The target is ribosome hibernation promoting factor from Planctomycetota.

Target sequence: MNSPMKINTIARHVELTQTIEEYVMKKAERLPRYFDRIESIEIIIDKSHHDFEIEVISYIEHGDPIVARSESQDMYACIDQCMDRAVRQLSDHKSRLQDRKHNTGS

Starting nanobody, numbered sequentially along the chain: QVQLQESGGGLVQAGGSLRLSCAASGRITDDFLTGWFRQAPGKEREFVATVSRKRRNPVYADFVKGRFTLSRDNAKNMVYLQMNSLKPEDTAVYYCGASYNSEGIVSPDNMDYWGQGTQVTVSS

Folding the sequences together gives this model.
Amino acid sequence: MNSPMKINTIARHVELTQTIEEYVMKKAERLPRYFDRIESIEIIIDKSHHDFEIEVISYIEHGDPIVARSESQDMYACIDQCMDRAVRQLSDHKSRLQDRKHNTGS
Amino acid sequence: QVQLQESGGGLVQAGGSLRLSCAASGRITDDFLTGWFRQAPGKEREFVATVSRKRRNPVYADFVKGRFTLSRDNAKNMVYLQMNSLKPEDTAVYYCGASYNSEGIVSPDNMDYWGQGTQVTVSS
Repeated sequence: MNSPMKINTIARHVELTQTIEEYVMKKAERLPRYFDRIESIEIIIDKSHHDFEIEVISYIEHGDPIVARSESQDMYACIDQCMDRAVRQLSDHKSRLQDRKHNTGS
Repeated sequence: QVQLQESGGGLVQAGGSLRLSCAASGRITDDFLTGWFRQAPGKEREFVATVSRKRRNPVYADFVKGRFTLSRDNAKNMVYLQMNSLKPEDTAVYYCGASYNSEGIVSPDNMDYWGQGTQVTVSS
């Protein structure tokens, strides 16, 4: 059993409902399935004019942070897009580490 | 095309402070990412901190979080790194790096433009 990963959500210029907070948490809790060395996740949700802006920052054990960003006029779409980007970036990172182990350093 | 010029490096005693500046010129977009990276002798270049022009939230490496503060002046296309509580292990050449893509892994391999570097030396 792994220790619980820390997930922190910060809202700026927008009030998050309990339903939205739970939705964000459910999506973020899936991220370790795609790369298991995440130390913590920071999610920043902001609003500018009519657009929601979301950043998902995955802090990697012994690595550089991975940043996903999205914007949309629809909050749930914005969350889904940002999480899908984070999934792809974590999966790509895992693949790059596997390629580095295969690479002879030429 | 973008050009980056660092300044502000030098010699400082442990516990001291130093402020690095990075001036960017050329085509600067809202999603332009600027950041600081460092390379100690015999080590690979490593991420220190980044910020995009549009989004306000800087991203920091864990080892410098709380000691370094990244800020910017968009009107002058300047990004600043305020380094406080400096330790001898902070000794390195500090590079300004940048990219038109503000997402993804914030590693040296993802930066498109580099400055020439500025030496920071922290003595005991």

All structures and effects on binding described here are computed predictions rather than measurements.

The first variant carries R to K at position 56 in CDR2 and G to L at position 104 in CDR3. Its predicted affinity is far lower than that of the starting design, which remains the current lead. Binder R56 lies near the like-charged target R12, while G104 hydrogen bonds backbone to backbone with target V67. The variant has no reliable pose. Lysine keeps the charge, so a likelier cause is that leucine crowds the backbone pairing, although the two substitutions are not separated.

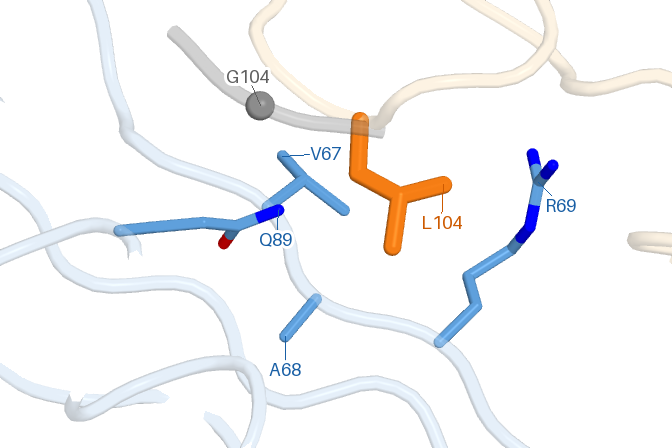
G to L at position 104 beside target V67, A68, R69 and Q89, with the old side chain gray, the new one orange and the target blue. Here and below, any dashes link polar atoms that lie close in one sampled model; only those that persist from model to model count as bonds in the text.

The next variant combines R to K at position 53, R to S at position 55 and V to L at position 106. It is predicted to be beneficial and becomes the current lead. Binder R55 forms a salt bridge with target E55 but also sits near the positive R69; serine gives up the bridge and the packing around it, yet hydrogen bonds to E55 without that repulsion. L106 keeps the backbone bond and packing with target P65 and extends to V67. Position 53 has no stable contact either way. Relieved repulsion and wider hydrophobic contact may both contribute.

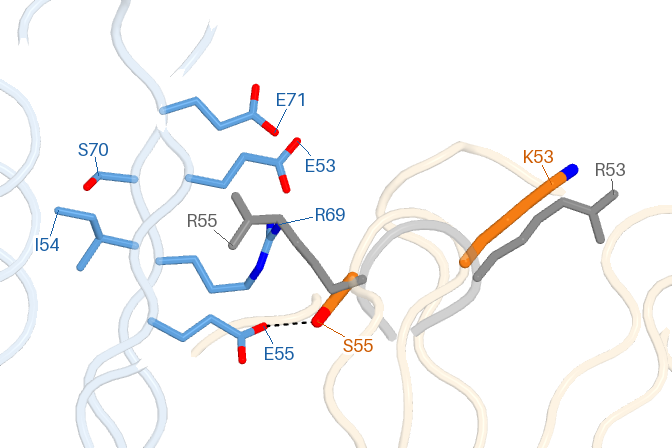
R to S at position 55 and R to K at position 53, with target E53, E55, R69 and E71.

With N to F at position 57, S to R at position 102 and L to Y at position 106, predicted affinity is much lower, and the lead is kept. In the lead, N57 rests against target I44, S102 hydrogen bonds to target R69, and L106 covers P65 and V67. No dependable pose emerges once all three are enlarged. Crowding is plausible, as is repulsion between the new arginine and R69.

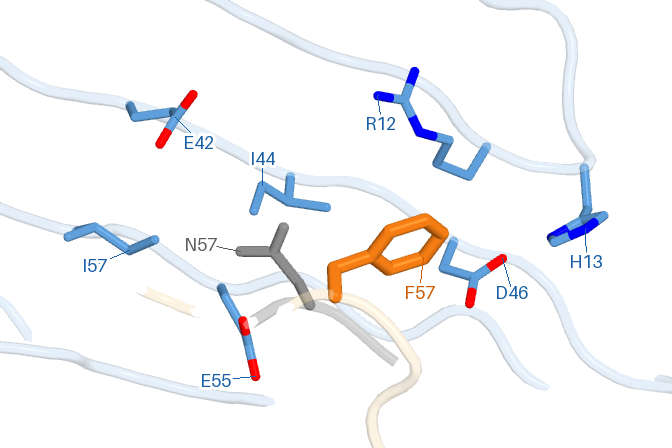
N to F at position 57, with target R12, E42, I44 and I57.

Substituting K to N at position 54 and I to V at position 105 is predicted to be deleterious, and neither is retained. Binder K54 forms a salt bridge with target E71, whereas the shorter, neutral asparagine only grazes E53. Valine still packs against target I66 but loses isoleucine's contact with D64. The lost charge pair may matter more, since serine and other alternatives to a large side chain at position 105 are not ruled out by this paired change.

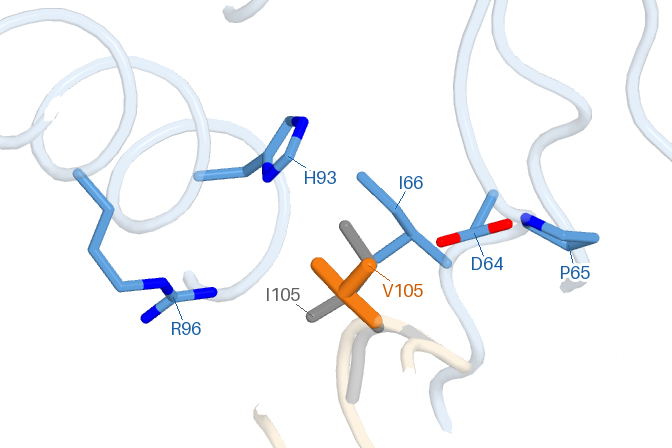
I to V at position 105, with target D64, P65 and I66.

Predicted affinity is far lower for S to A at position 55 together with V to E at position 59, so the lead stands. The lead's S55 hydrogen bonds to target E55, and its V59 lies on target I57 and P65. The variant cannot be placed with confidence. Alanine lacks the hydroxyl for that bond, and glutamate would bring a charge onto a nonpolar patch, where shedding water is costly.

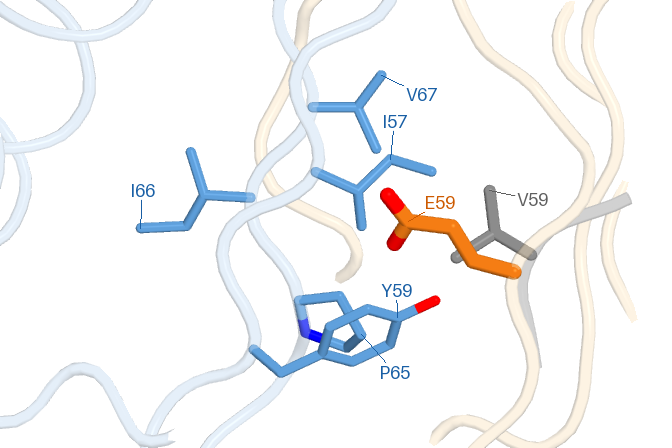
V to E at position 59, laid onto the earlier design's pose, with target I57, Y59 and P65.

In CDR3, G to D at position 104 with I to H at position 105 is predicted to be strongly deleterious and is discarded. These positions supply the backbone pairing with target V67 and the packing against D64 and I66, and without the original residues no reliable pose is found. This second failure involving position 104 suggests a need for glycine's small size or flexibility, though histidine may share the blame.

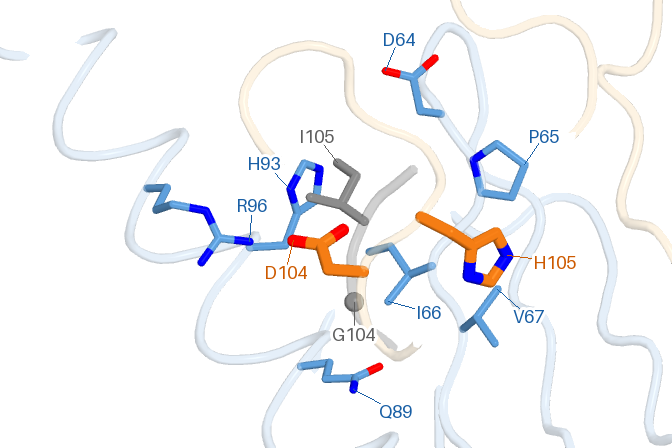
G to D at position 104 and I to H at position 105, laid onto the earlier design's pose, with target D64, I66 and V67.

In CDR2, R to D at position 56 and N to G at position 57 give a much lower predicted affinity, leaving the lead unchanged. Binder R56 forms a salt bridge with target D46 in the current lead. Aspartate pairs with target R12 instead, but now faces the like charge of D46. Glycine abandons the packing on I44 and only brushes E55, and binder K54 loses its bridge to E71. One new charge pair apparently does not offset these losses.

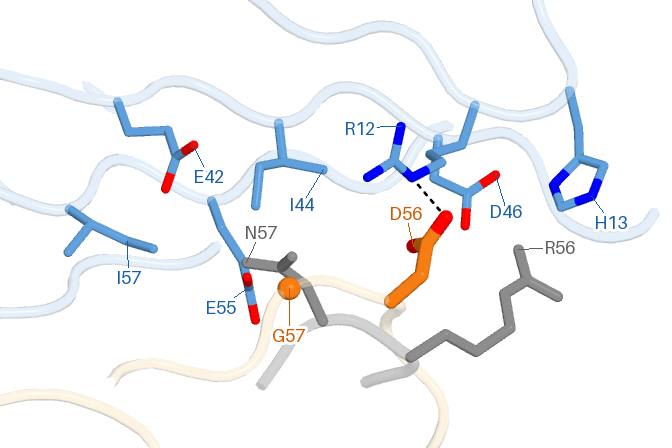
R to D at position 56 and N to G at position 57, with target R12, I44, D46 and E55.

For I to S at position 105 and P to A at position 108, predicted affinity is higher, and the variant becomes the current lead. The contacts do not explain this. Serine trades isoleucine's packing on target D64 and I66 for glancing contact, alanine loses proline's faint touch on D64, and a salt bridge from binder D31 to target R69 disappears. CDR3 may settle more easily, but that is conjecture.

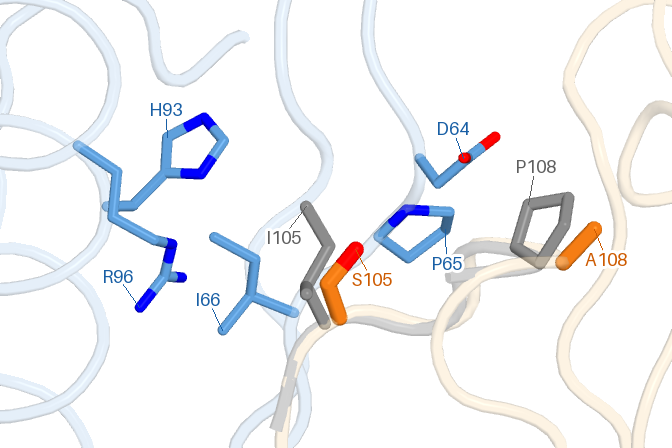
I to S at position 105 and P to A at position 108, with target D64, P65 and I66.

The combination of S to R at position 55, S to G at position 102 and S to V at position 105 is predicted to be deleterious and is not adopted. Binder S55, by now only in light contact, gives way to an arginine that again bridges to target E55 while lying near R69. Glycine drops the hydrogen bond to R69, and valine packs on I66. Salt bridges also appear from binder D31 to target R69 and from binder K54 to target E53. The added contacts bring no net benefit, perhaps because the repulsion has returned.

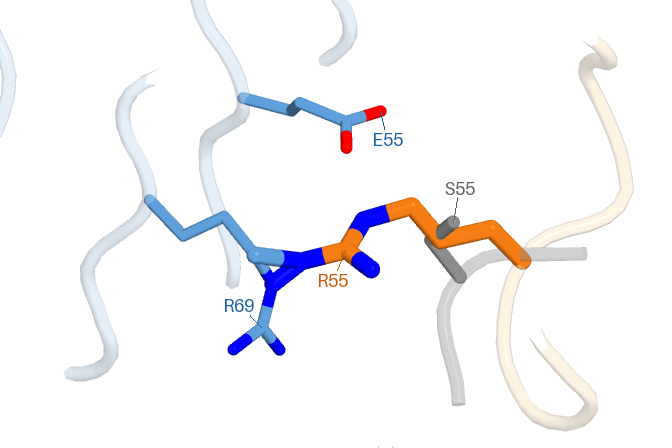
S to R at position 55, with target E55 and R69.

Another variant introduces S to Y at position 55, R to Y at position 56 and V to Y at position 59. Predicted affinity is far lower, and the lead is retained. Binder Y55 packs on target E53 and R69, while Y56 skims R12 from a position that has no stable contact in this lead. Binder Y59 keeps target I57 and hydrogen bonds to E55, but leaves P65. Binder E103 also loses its packing on R69, and binder D62 approaches the like-charged target E39. The rings may shift the nanobody into a poorer fit.

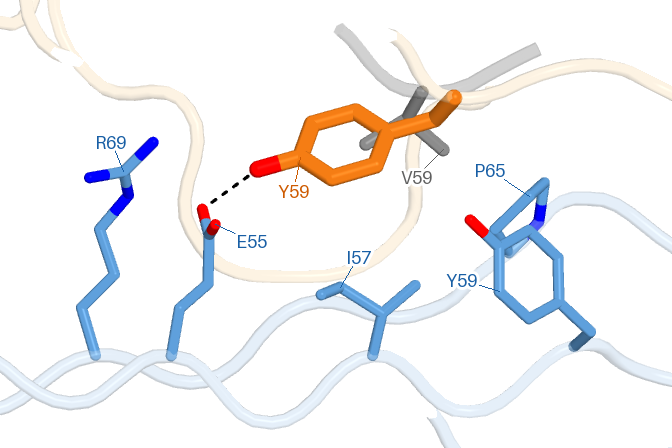
V to Y at position 59, with target E55, I57 and P65.

Together, R to G at position 56, S to D at position 99 and S to E at position 105 are predicted to be deleterious, so none is kept. Positions 56 and 99 make no lasting contact before or after. Binder E105 improves on serine's light touch, packing on target I66 and forming a salt bridge with R96. The contacts therefore leave the decline unexplained; altered loop conformation or overall charge could be responsible.

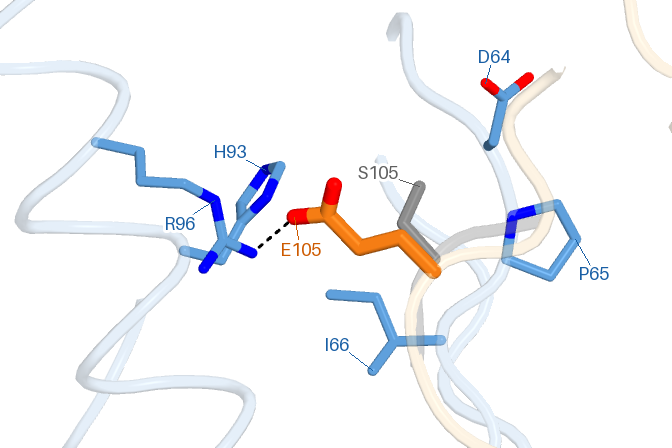
S to E at position 105, with target I66 and R96.

A variant with V to R at position 59, S to T at position 105 and L to G at position 106 has a much lower predicted affinity and is set aside. In the lead, V59 and L106 jointly cover target I57, P65 and V67, while S105 is peripheral. No trustworthy pose remains. Charging one hydrophobic side chain and deleting the other probably dismantles this contact, and the modest change to threonine seems a less likely cause.

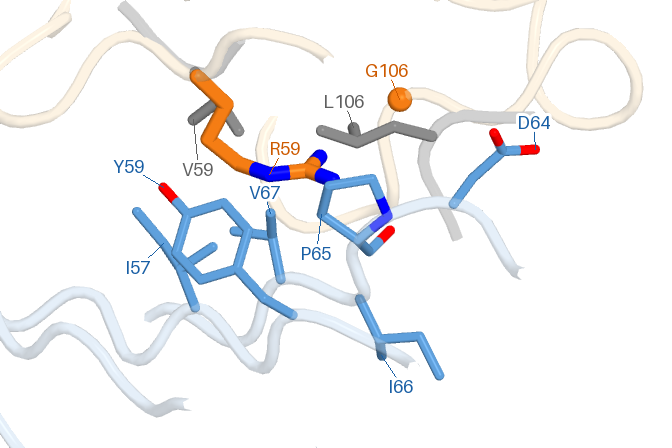
V to R at position 59 and L to G at position 106, laid onto the earlier design's pose, with target I57, P65 and V67.

Combining R to F at position 56, G to V at position 104 and S to D at position 107 is predicted to be strongly deleterious, and the lead holds. Binder R56 has no stable partner here, but G104 pairs with the backbone of target V67 and S107 rests on D64. The variant has no well-defined pose. Branched valine may obstruct the pairing, and aspartate would put one negative charge against another.

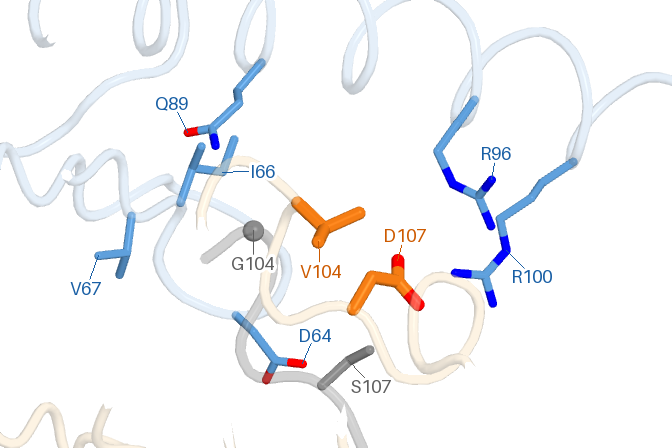
G to V at position 104 and S to D at position 107, with target D64, I66 and V67.

With T to I at position 29, S to A at position 52 and S to G at position 102, predicted affinity is higher, and this variant becomes the current lead. Position 29 in CDR1 stays out of contact, A52 lightly touches target V67 as well as R69, and G102 gives up the hydrogen bond to R69. The other changes are indirect. Binder K54 loses its bridge to target E71 but gains a backbone hydrogen bond to R69, and R56 gains a bridge to E53, while V59 stops packing on P65 and E103 on R69. The smaller residues may let CDR2 reseat, though G102 also appeared in an unfavorable variant and cannot be credited alone.

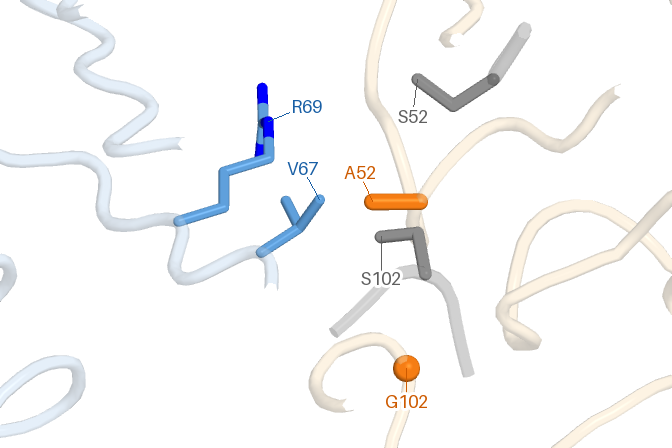
S to G at position 102 and S to A at position 52, with target V67 and R69.

The substitutions F to Y at position 32, A to S at position 52 and R to G at position 56 yield a far lower predicted affinity and are dropped. Position 32 remains out of contact, and S52 gains a hydrogen bond to target E55. Glycine, however, removes the salt bridges from R56 to target D46 and E53, a likely major cost. Binder K54 also loses its backbone bond to R69 and K53 comes near that like charge, despite added packing by V59 on target Y59 and P65.

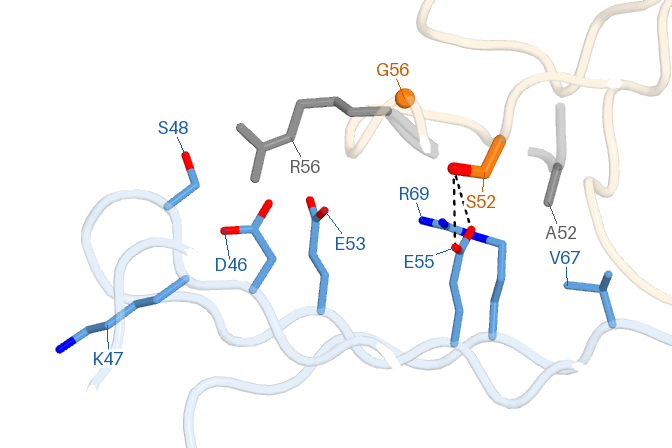
R to G at position 56 and A to S at position 52, with target D46, E53, E55 and R69.

Pairing D to I at position 30 with A to S at position 52 is predicted to be deleterious, and the lead is unchanged. Position 30 has no stable contact in either form, and serine merely adds a faint touch on target E55 to those on V67 and R69. These contacts reveal no clear cause. A hydroxyl may be poorly accommodated beside V67, or the CDR1 substitution may act indirectly.

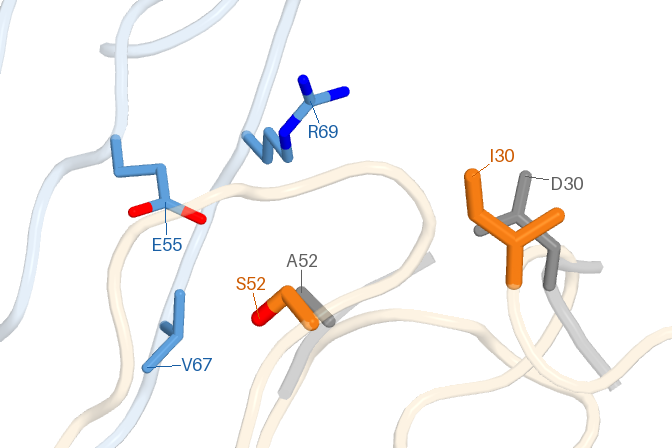
A to S at position 52 and D to I at position 30, with target E55, V67 and R69.

Predicted affinity is much lower for A to S at position 52, S to L at position 99 and D to S at position 109, which are not carried forward. Neither CDR3 position holds a target contact before or after, and S52 grazes target E55 and R69 but no longer V67. Binder V59 gains packing on target Y59 and P65, but three polar contacts are lost: binder K54 with R69, R56 with E53, and E103 with Q89. Every return to serine at position 52 accompanies a decline, which suggests a preference for alanine without isolating it.

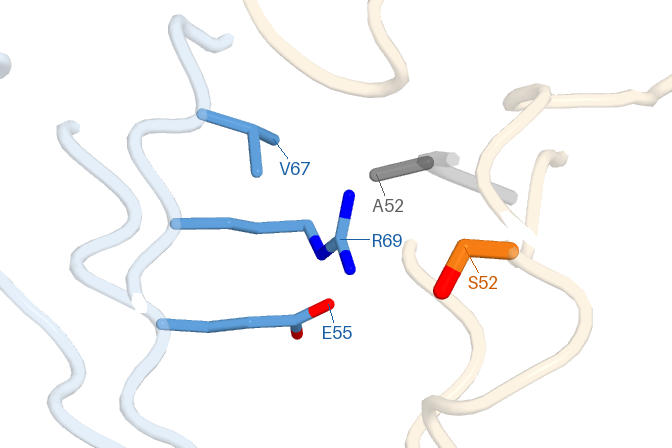
A to S at position 52, with target E55, V67 and R69.

The best design overall is the lead that introduced I29, A52 and G102, and it also carries K53, S55, S105, L106 and A108. Its interface is confidently modelled, and its predicted affinity is far higher than that of the starting nanobody.

Final sequence: QVQLQESGGGLVQAGGSLRLSCAASGRIIDDFLTGWFRQAPGKEREFVATVAKKSRNPVYADFVKGRFTLSRDNAKNMVYLQMNSLKPEDTAVYYCGASYNGEGSLSADNMDYWGQGTQVTVSS

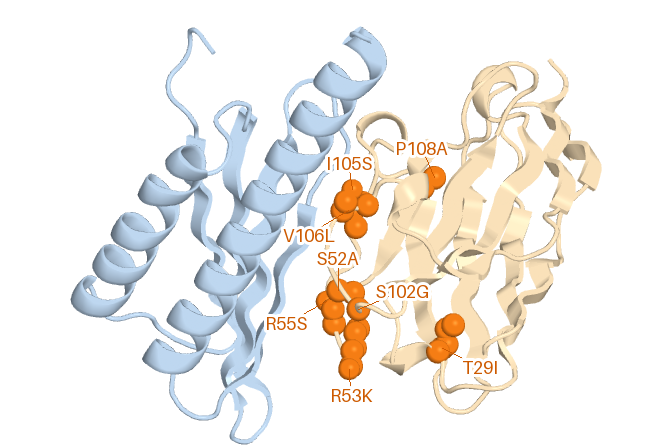
The final complex, with the target pale blue, the binder pale orange and the side chains that differ from the start as orange spheres.

The predictions favor a binder whose CDR3 pairs with the target backbone at P65 and V67, using glycine at position 104 and leucine at position 106. Hydrophobic side chains cover the adjoining patch, with framework F47 on target P65, V59 on I57, and L106 on P65 and V67. Binder E103 supplies a negative charge for target R85 and hydrogen bonds to Q89 and the backbone of R69, while a small, neutral S107 rests on D64. In CDR2, the favored arrangement has arginine at position 56 for target D46 and E53, serine at position 55 for E55, asparagine at position 57 for R12, and backbone bonds from K53 and K54 to R69. Small residues at positions 52, 102, 105 and 108 accompany the predicted gains.

Because every variant combines substitutions, the features to avoid are inferred from recurring patterns. The predictions disfavor any side chain tried at position 104, charge or an aromatic ring at position 59, replacement of R56 or L106, and a long positive side chain at position 55 beside target R69. Extra salt bridges or packing do not by themselves raise predicted affinity; preserving the backbone pairing and the fit of CDR2 appears to matter more.